Target, an archaeal 2Fe-2S ferredoxin-type domain-containing protein: MPKIKMKGKEVTIPKDGNSSSKFEELGIALSCCGGICGTCKIKVLKGIENINPKTEEEMEFQLEKNERLACQCHKIKGDIEIDYEEW

Starting design, a 71-residue minibinder: SMNEAARLARQLIPIVAEGDIKRRMDTRKRLYHLLKPDKARGRRILDDAIAVAAKKVPKAVYYLMGVRARL

Predicted starting complex, target first:
Amino acid sequence: MPKIKMKGKEVTIPKDGNSSSKFEELGIALSCCGGICGTCKIKVLKGIENINPKTEEEMEFQLEKNERLACQCHKIKGDIEIDYEEW
Amino acid sequence: SMNEAARLARQLIPIVAEGDIKRRMDTRKRLYHLLKPDKARGRRILDDAIAVAAKKVPKAVYYLMGVRARL
Repeated sequence: MPKIKMKGKEVTIPKDGNSSSKFEELGIALSCCGGICGTCKIKVLKGIENINPKTEEEMEFQLEKNERLACQCHKIKGDIEIDYEEW
Repeated sequence: SMNEAARLARQLIPIVAEGDIKRRMDTRKRLYHLLKPDKARGRRILDDAIAVAAKKVPKAVYYLMGVRARL
């Protein structure tokens, strides 16, 4: 089962693939969950290829190559390492 | 100051309606820093602004709630 690693913390994505609660366990804030507000923006340090392709909503968000909106990361097929910018 | 925070929370509403993504995100970050010193008062400021946003620019509710979620 894939793992999400952040700052020495890790969570395991269950076999059913529901990743959104696991991002919240790591302390990533969620709001709209529709790719419009950017509250959940993360930097993917390793394993970005294991995440489903960027959604149309993400394409409009002016994201850098290594950035994703966690609420749009629906299918994670392997381990990833991320960072969450503190404001 | 919290007075500046209250003004900025209200200003975020039209910024979401009219502004580009960068301006929306930069404004939220500044708002967060103004609110962080007094989180309880900050949440009240945000809730007041959310009530206004819900009537005028519903999308802005999510932007304000995102700041609230980070407090």

The site is mostly loop. It takes in the target's Ala29 to Cys32 and Ile36 to Thr39, a patch around the helical Phe61, and the acidic tail from Tyr84 to Trp87. The binder faces it with helices 2 and 4.

Every structure here is a model, and every gain or loss in binding is computed rather than measured. Each step makes substitutions in the reference, the best binder so far.

## Step 1: Positions 28 and 70

Arg28 in helix 2 hydrogen-bonds to the target's Thr39 and Cys37 backbone and touches its Trp87. Arg70 in helix 4 bonds to the target's Tyr84 and the backbones of Thr39 and Glu85, and lies against Tyr84 and Trp87. What follows from Arg28 to Asp with Arg70 to Lys?

Result: The modelled interface deteriorates sharply, leaving no reliable pose. Aspartate may be repelled by the acidic tail, and lysine cannot reproduce arginine's spread of hydrogen bonds.

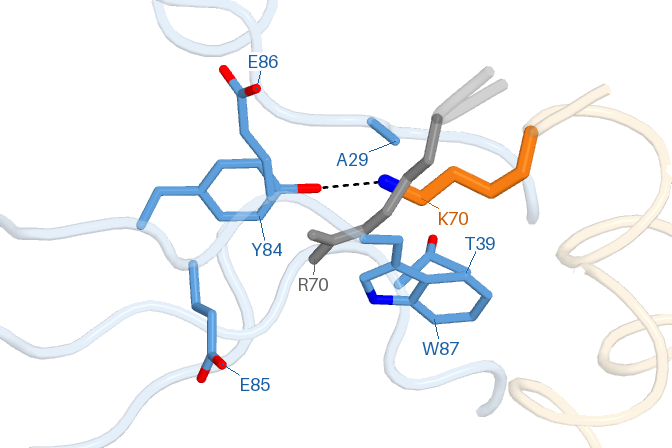
Arg70 to Lys near the target's Thr39, Tyr84 and Trp87, with the old side chain gray, the new one orange and target residues blue. Each close-up shows one of several predicted models, with close polar atoms joined by dashes; the text counts only contacts that most of the models share.

## Step 2: Positions 28 and 62

Tyr62 in helix 4 touches the target's Cys32 and Ile36, and its backbone bonds to the target's Ser31. How does Tyr62 to Thr fare alongside Arg28 to Ile?

Result: The variant is predicted to bind far worse and cannot be placed with confidence. Both new side chains are short and branched near the backbone, which may suit these helical positions poorly.

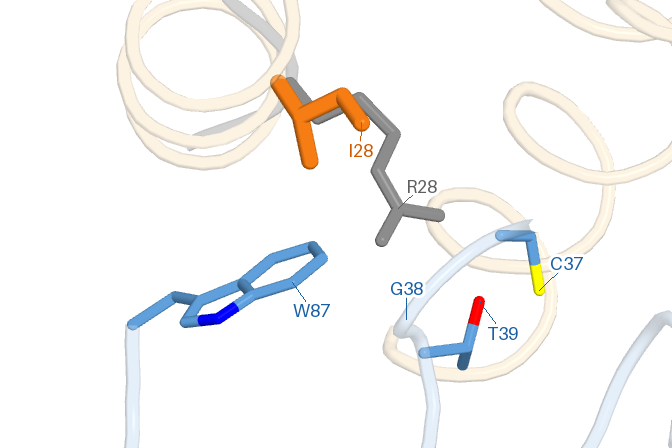
Arg28 to Ile, laid onto the reference pose, near the target's Cys37, Thr39 and Trp87.

## Step 3: Positions 28 and 62

What about Arg28 to Asn and Tyr62 to Met, at the same contacts with the target's loop?

Result: By the model, binding is much less likely, and no dependable pose emerges. Asparagine may be too short to reach the target's Trp87, though the lost tyrosine ring could matter as much.

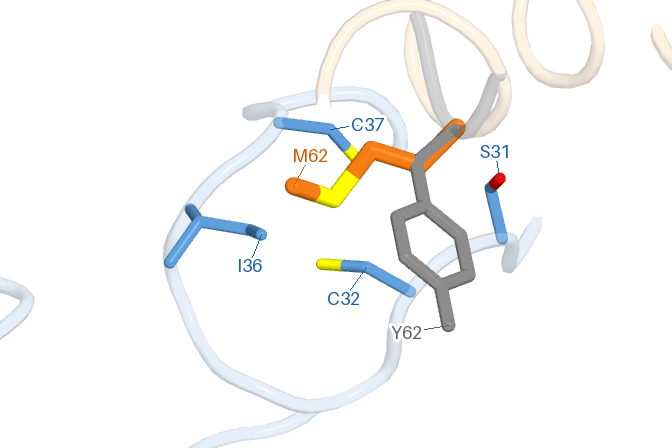
Tyr62 to Met, laid onto the reference pose, near the target's Ser31, Cys32 and Ile36.

## Step 4: Positions 28 and 63

Tyr63 rests against the target's Ile36 and Cys37 and hydrogen-bonds to the Ile36 backbone. What does Tyr63 to Pro do, paired with Arg28 to Ile?

Result: Predicted binding is far worse, with no trustworthy pose. Proline removes the ring and hydroxyl and probably distorts helix 4, although its effect is not separated from isoleucine's.

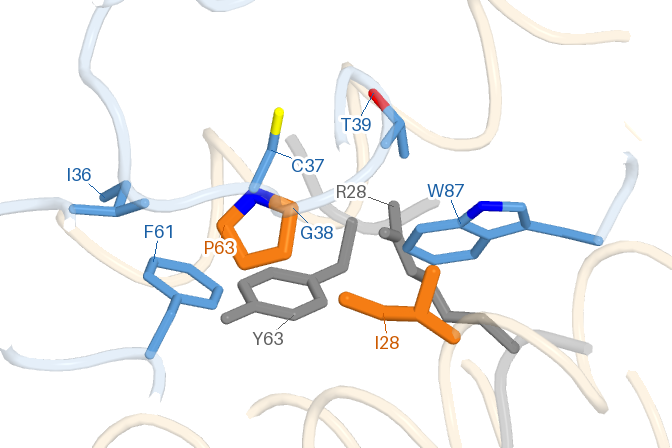
Arg28 to Ile and Tyr63 to Pro near the target's Ile36, Cys37 and Trp87.

## Step 5: Positions 28 and 70

Both arginines bond to the target's Thr39 and touch its Trp87. How does the model respond to Arg28 to Glu with Arg70 to Asn?

Result: The interface deteriorates greatly, and the binder's placement is uncertain. The pair trades two positive charges for a negative one beside an acidic tail, and asparagine probably falls short of Arg70's partners.

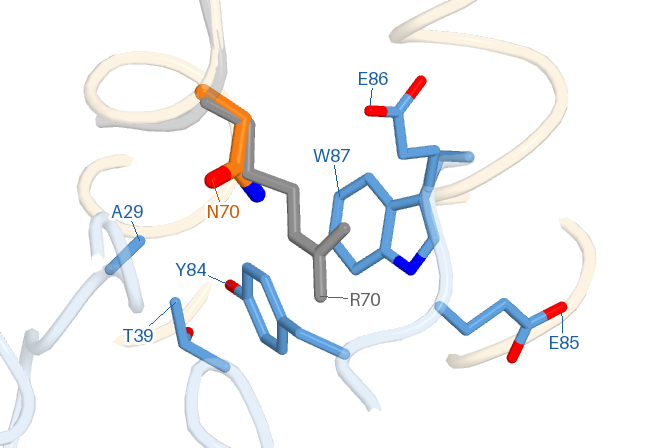
Arg70 to Asn, laid onto the reference pose, near the target's Thr39, Tyr84 and Glu85.

## Step 6: Positions 66 and 69

In helix 4, Gly66 grazes the target's Ser31, Thr39 and Trp87, while Ala69 brushes its Ala29 and Leu30. What happens when they trade identities, Gly66 to Ala and Ala69 to Gly?

Result: The design is predicted to bind worse and has no reliable pose. A methyl group at 66 may crowd the target's loop, or glycine at 69 may loosen the helix.

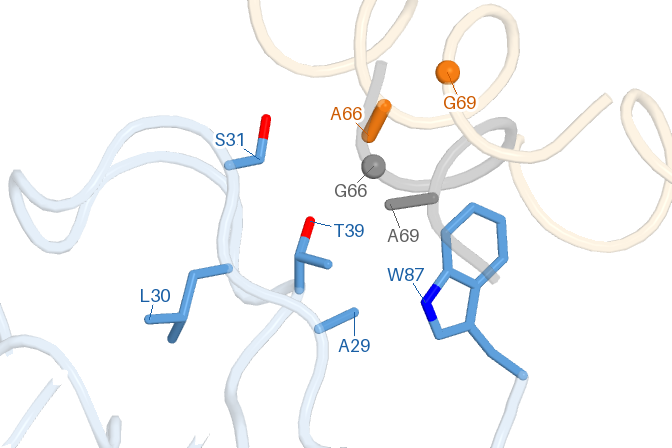
Gly66 to Ala and Ala69 to Gly near the target's Ala29, Ser31 and Thr39.

## Step 7: Positions 28 and 59

Lys59 makes only glancing contact with the target's Ile36. What comes of Lys59 to Glu, together with Arg28 to Phe beside the target's Trp87?

Result: The variant is far less likely to bind, by the model, which settles on no clear pose. A rigid ring may not fit where arginine bends, and the charge reversal at 59 could contribute.

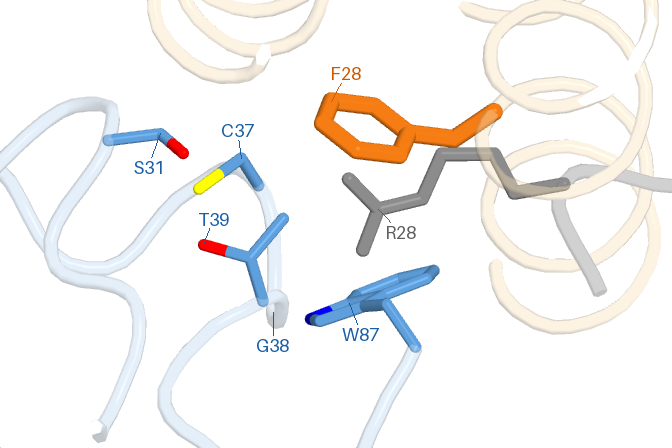
Arg28 to Phe near the target's Cys37, Thr39 and Trp87.

## Step 8: Positions 28 and 50

Ile50 in helix 3 has no lasting contact with the target, whereas Arg28 touches both its loop and its tail. What is the effect of Arg28 to Met with Ile50 to Glu?

Result: The modelled interface improves, and this design becomes the reference. Met28 keeps the contact with the target's Trp87 but gives up arginine's hydrogen bonds, and Glu50 stays clear of the target.

Elsewhere, the backbones of the binder's Met65 and Gly66 now bond to the target's Ser31 and Thr39 respectively, and Lys59 meets the target's Ile36. The binder's His33 loses its bond to the target's Trp87 backbone, and Tyr62 its bond to Ser31. A flexible, unbranched side chain at 28 may let helix 4 settle against the loop, but Glu50 could share the credit.

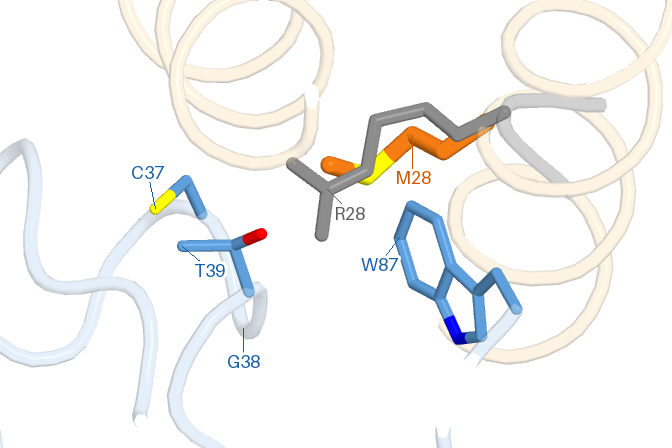
Arg28 to Met near the target's Cys37, Thr39 and Trp87.

## Step 9: Positions 28 and 70

Met28 touches the target's Trp87. Arg70 retains its earlier partners and now also meets the target's Ala29 and bonds to its Thr39 side chain. Where do Met28 to Pro and Arg70 to Lys lead?

Result: Binding is predicted to be worse, and the pose becomes unreliable. Proline probably disturbs helix 2, while lysine offers fewer hydrogen-bonding groups.

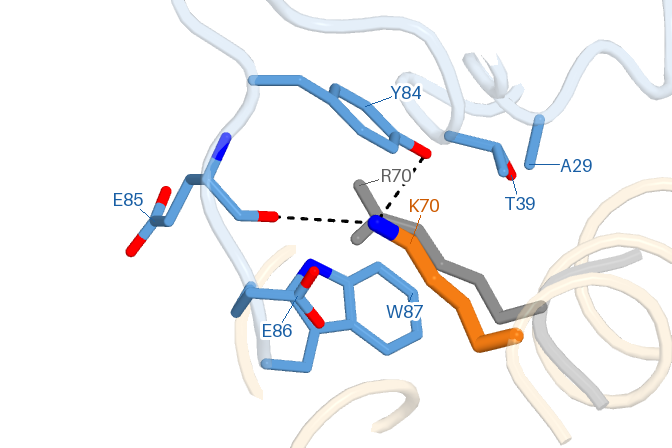
Arg70 to Lys near the target's Thr39, Tyr84 and Glu85.

## Step 10: Positions 59 and 69

Lys59 lies against the target's Ile36, and Ala69 skims its Ala29 to Ser31 and Thr39. What do Lys59 to Tyr and Ala69 to Ile bring?

Result: The modelled interface deteriorates. Tyr59 still touches the target's Ile36. Ile69 meets the target's Ala29 and Ser31, but Arg70 loses contact with that alanine, suggesting that bulk at 69 competes with its neighbour.

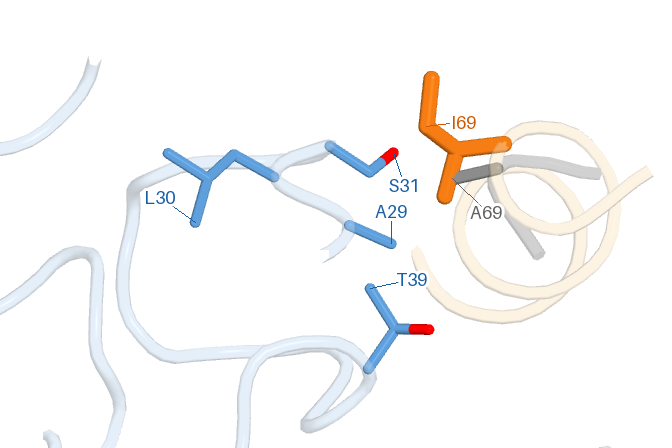
Ala69 to Ile near the target's Ala29, Leu30 and Ser31.

## Step 11: Positions 25 and 44

Met25 in helix 2 sits against the target's Gly38 and Phe61, while Arg44 in helix 3 makes no consistent target contact. How do Met25 to Gln and Arg44 to Gln perform?

Result: The design is predicted to bind far better and becomes the reference. Gln25 still touches the target's Phe61 and adds a hydrogen bond to its Cys37 backbone, although Lys59 leaves the target's Ile36. Similar in length to methionine, glutamine plausibly preserves the fit while satisfying a polar group in the loop. Gln44 remains outside the interface, but an indirect contribution is possible.

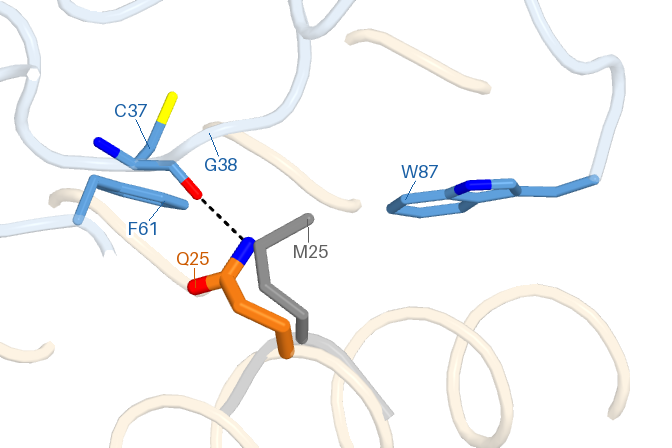
Met25 to Gln near the target's Cys37, Gly38 and Phe61.

## Step 12: Positions 65 and 70

Met65 bonds through its backbone to the target's Ser31, and Arg70 bridges the target's loop and tail. What happens with Met65 to Tyr and Arg70 to Lys?

Result: By the model, binding becomes much less likely. Tyr65 keeps the backbone bond. Lys70 still touches the target's Ala29 and Trp87 and bonds to Tyr84, but the bonds to Thr39 and Glu85 vanish, as does Gly66's bond to Thr39. Positive charge alone seems unable to replace arginine's broad guanidinium group.

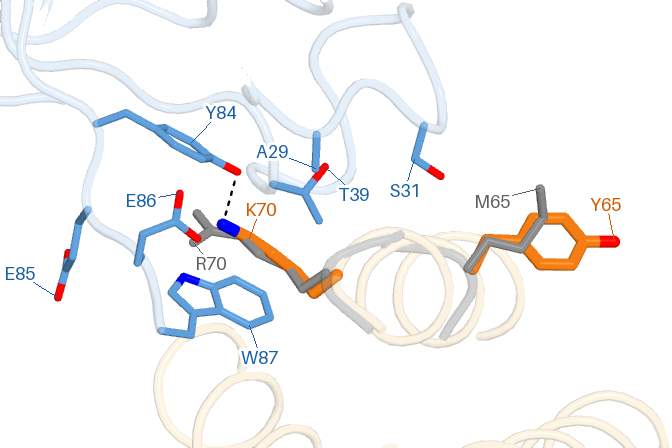
Arg70 to Lys and Met65 to Tyr near the target's Ser31, Thr39 and Tyr84.

## Step 13: Positions 63 and 70

Tyr63 bonds to the target's Ile36 backbone, and Arg70 to its Thr39, Tyr84 and Glu85. What is the outcome of Tyr63 to Met with Arg70 to Phe?

Result: The modelled interface deteriorates severely. Met63 touches the target's Ile36 and Phe70 its Ala29, Thr39 and Trp87, but neither forms a hydrogen bond, and Gly66 loses its own. The binder's Arg24 gains a bond to the target's Ile36 backbone, and Lys59 touches that residue again. These contacts apparently cannot repay the lost polar network.

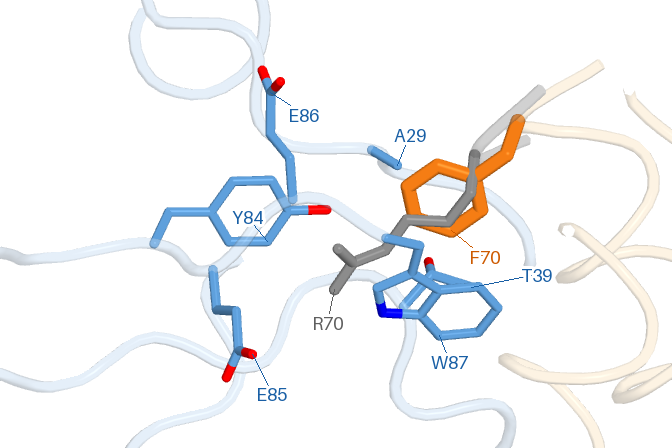
Arg70 to Phe near the target's Ala29, Thr39 and Trp87.

## Step 14: Positions 32 and 70

The binder's Tyr32 and Arg70 both lie against the target's Trp87. What if Tyr32 to Ala accompanies Arg70 to Glu?

Result: Predicted binding is much worse, without a credible pose. Alanine probably uncovers the tryptophan, while glutamate brings negative charge to backbone carbonyls and an acidic tail.

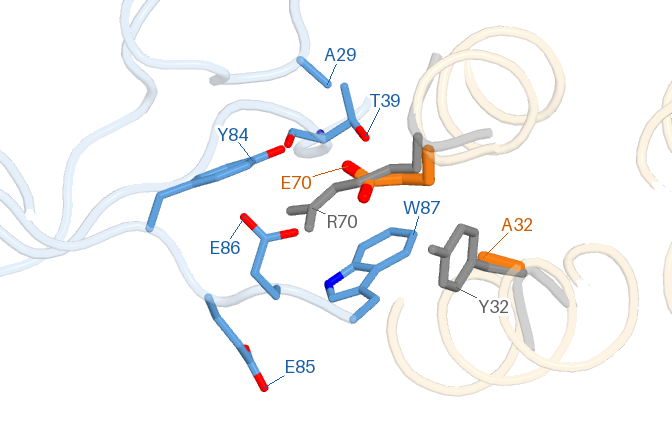
Arg70 to Glu and Tyr32 to Ala, laid onto the reference pose, near the target's Glu85 and Trp87.

## Step 15: Positions 62 and 69

Tyr62 now touches the target's Ile36, and Ala69 lightly contacts the loop around the target's Leu30. How do Tyr62 to Val and Ala69 to Tyr compare with the reference?

Result: The variant is predicted to bind far worse. Val62 reaches the target's Cys32, Ile36 and Cys37, and Tyr69 its Leu30 and Ser31. However, Tyr63 loses its hydrogen bond, and Arg70 leaves the target's Ala29 and trades its Thr39 side-chain bond for simple contact. The substitutions may shift helix 4 out of position.

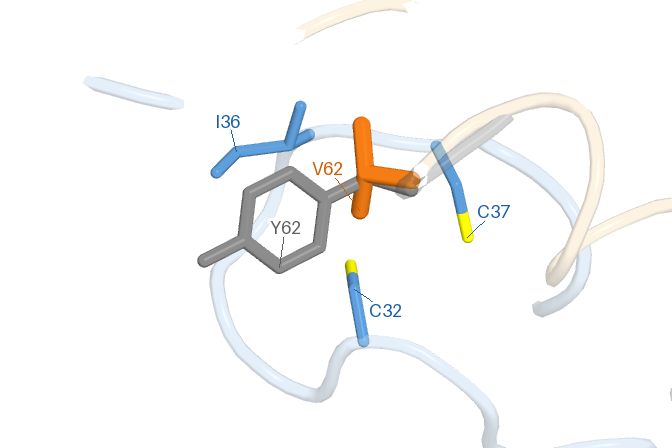
Tyr62 to Val near the target's Cys32, Ile36 and Cys37.

## Step 16: Positions 21 and 62

Ile21 in helix 2 rests on the target's Phe61 and Gln62, and the binder's Tyr62 on the target's Ile36. What do Ile21 to Ala and Tyr62 to Phe change?

Result: The model makes binding far less likely. Phe62 preserves the contact with the target's Ile36, whereas Ala21 no longer holds on to the target. Lost hydrophobic cover on the target's Phe61 is the likelier cause, though the missing hydroxyl may also count.

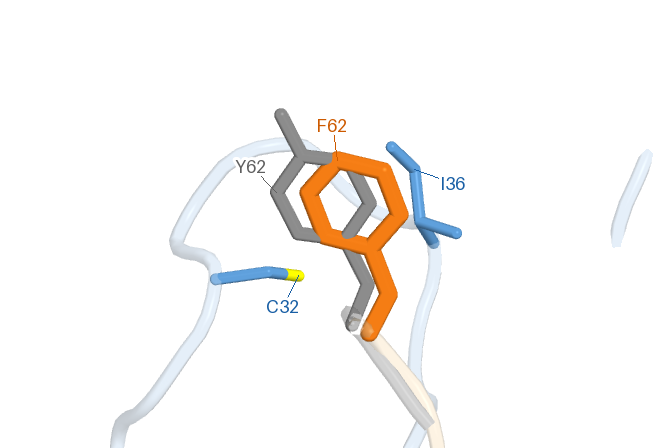
Tyr62 to Phe near the target's Cys32 and Ile36.

## Step 17: Positions 25 and 62

Gln25 bonds to the target's Cys37 backbone and touches its Phe61, while Tyr62 meets its Ile36. What follows from Gln25 to Arg with Tyr62 to Trp?

Result: The modelled interface deteriorates. Arg25 bonds to the target's Gly38 backbone, touches Trp87 and forms a salt bridge with Glu85, but it abandons Phe61 and presses against the like-charged Lys41. Trp62 touches the target's Cys32 and Ile36, and Arg70 loses the target's Ala29. Repulsion and the lost contacts may outweigh the salt bridge.

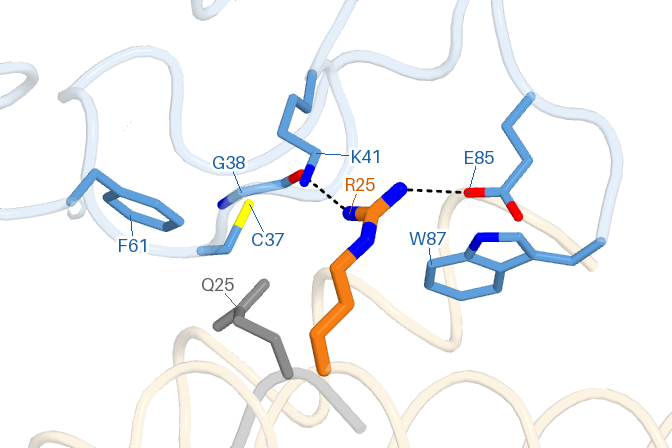
Gln25 to Arg near the target's Gly38, Lys41, Phe61 and Glu85.

## Step 18: Positions 32 and 70

The binder's Tyr32 flanks the target's Trp87, and Arg70 links that tail to the target's loop. How does Tyr32 to Asp fare with Arg70 to Leu?

Result: The design is predicted to bind far worse, and its pose is uncertain. Leucine's side chain cannot form hydrogen bonds, and aspartate likely suits neither the tryptophan ring nor its acidic neighbours.

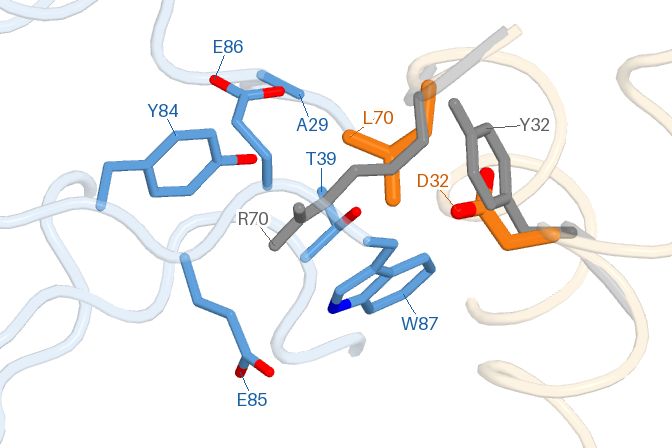
Arg70 to Leu and Tyr32 to Asp, laid onto the reference pose, near the target's Tyr84, Glu85 and Trp87.

## The resulting design

The best design comes from step 11 and carries Met25 to Gln, Arg28 to Met, Arg44 to Gln and Ile50 to Glu. It is predicted to bind far better than the start, with a confidently modelled interface.

Its sequence: SMNEAARLARQLIPIVAEGDIKRRQDTMKRLYHLLKPDKARGRQILDDAEAVAAKKVPKAVYYLMGVRARL

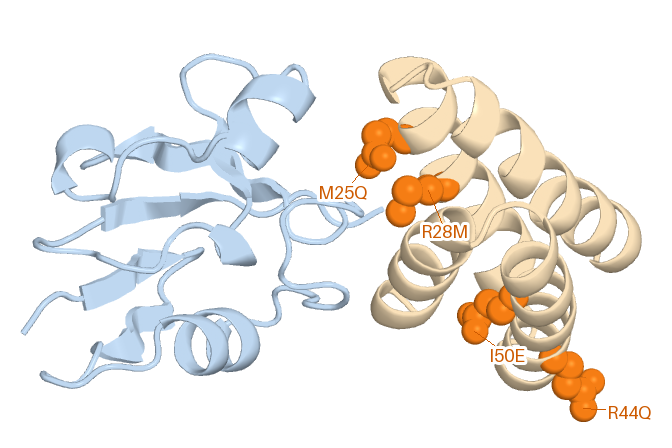
The whole final complex, target pale blue and binder pale orange, with side chains that differ from the start as orange spheres.

## What this target wants

Because substitutions come in pairs, preferences at single positions are inferences. On helix 4, the predictions favor Arg70 bridging the target's Thr39, Tyr84 and Glu85; every variant replacing it fares worse, even with lysine. They also favor tyrosines at 62 and 63 against the target's Ile36, and small residues, Gly66 and Ala69, where the helix approaches the loop closely enough for backbone bonds from 65 and 66.

On helix 2, the predictions favor hydrophobic Ile21 against the target's Phe61 and neutral, polar Gln25 bonding to its Cys37 backbone. Flexible Met28 joins the binder's Lys29, Tyr32 and His33 around the target's Trp87, with Lys29 also forming a salt bridge to the target's Glu85.

The models argue against proline in these helices, acidic residues facing the target's tail, bulk at 69, a small side chain at 21, and positive charge near the target's Lys41.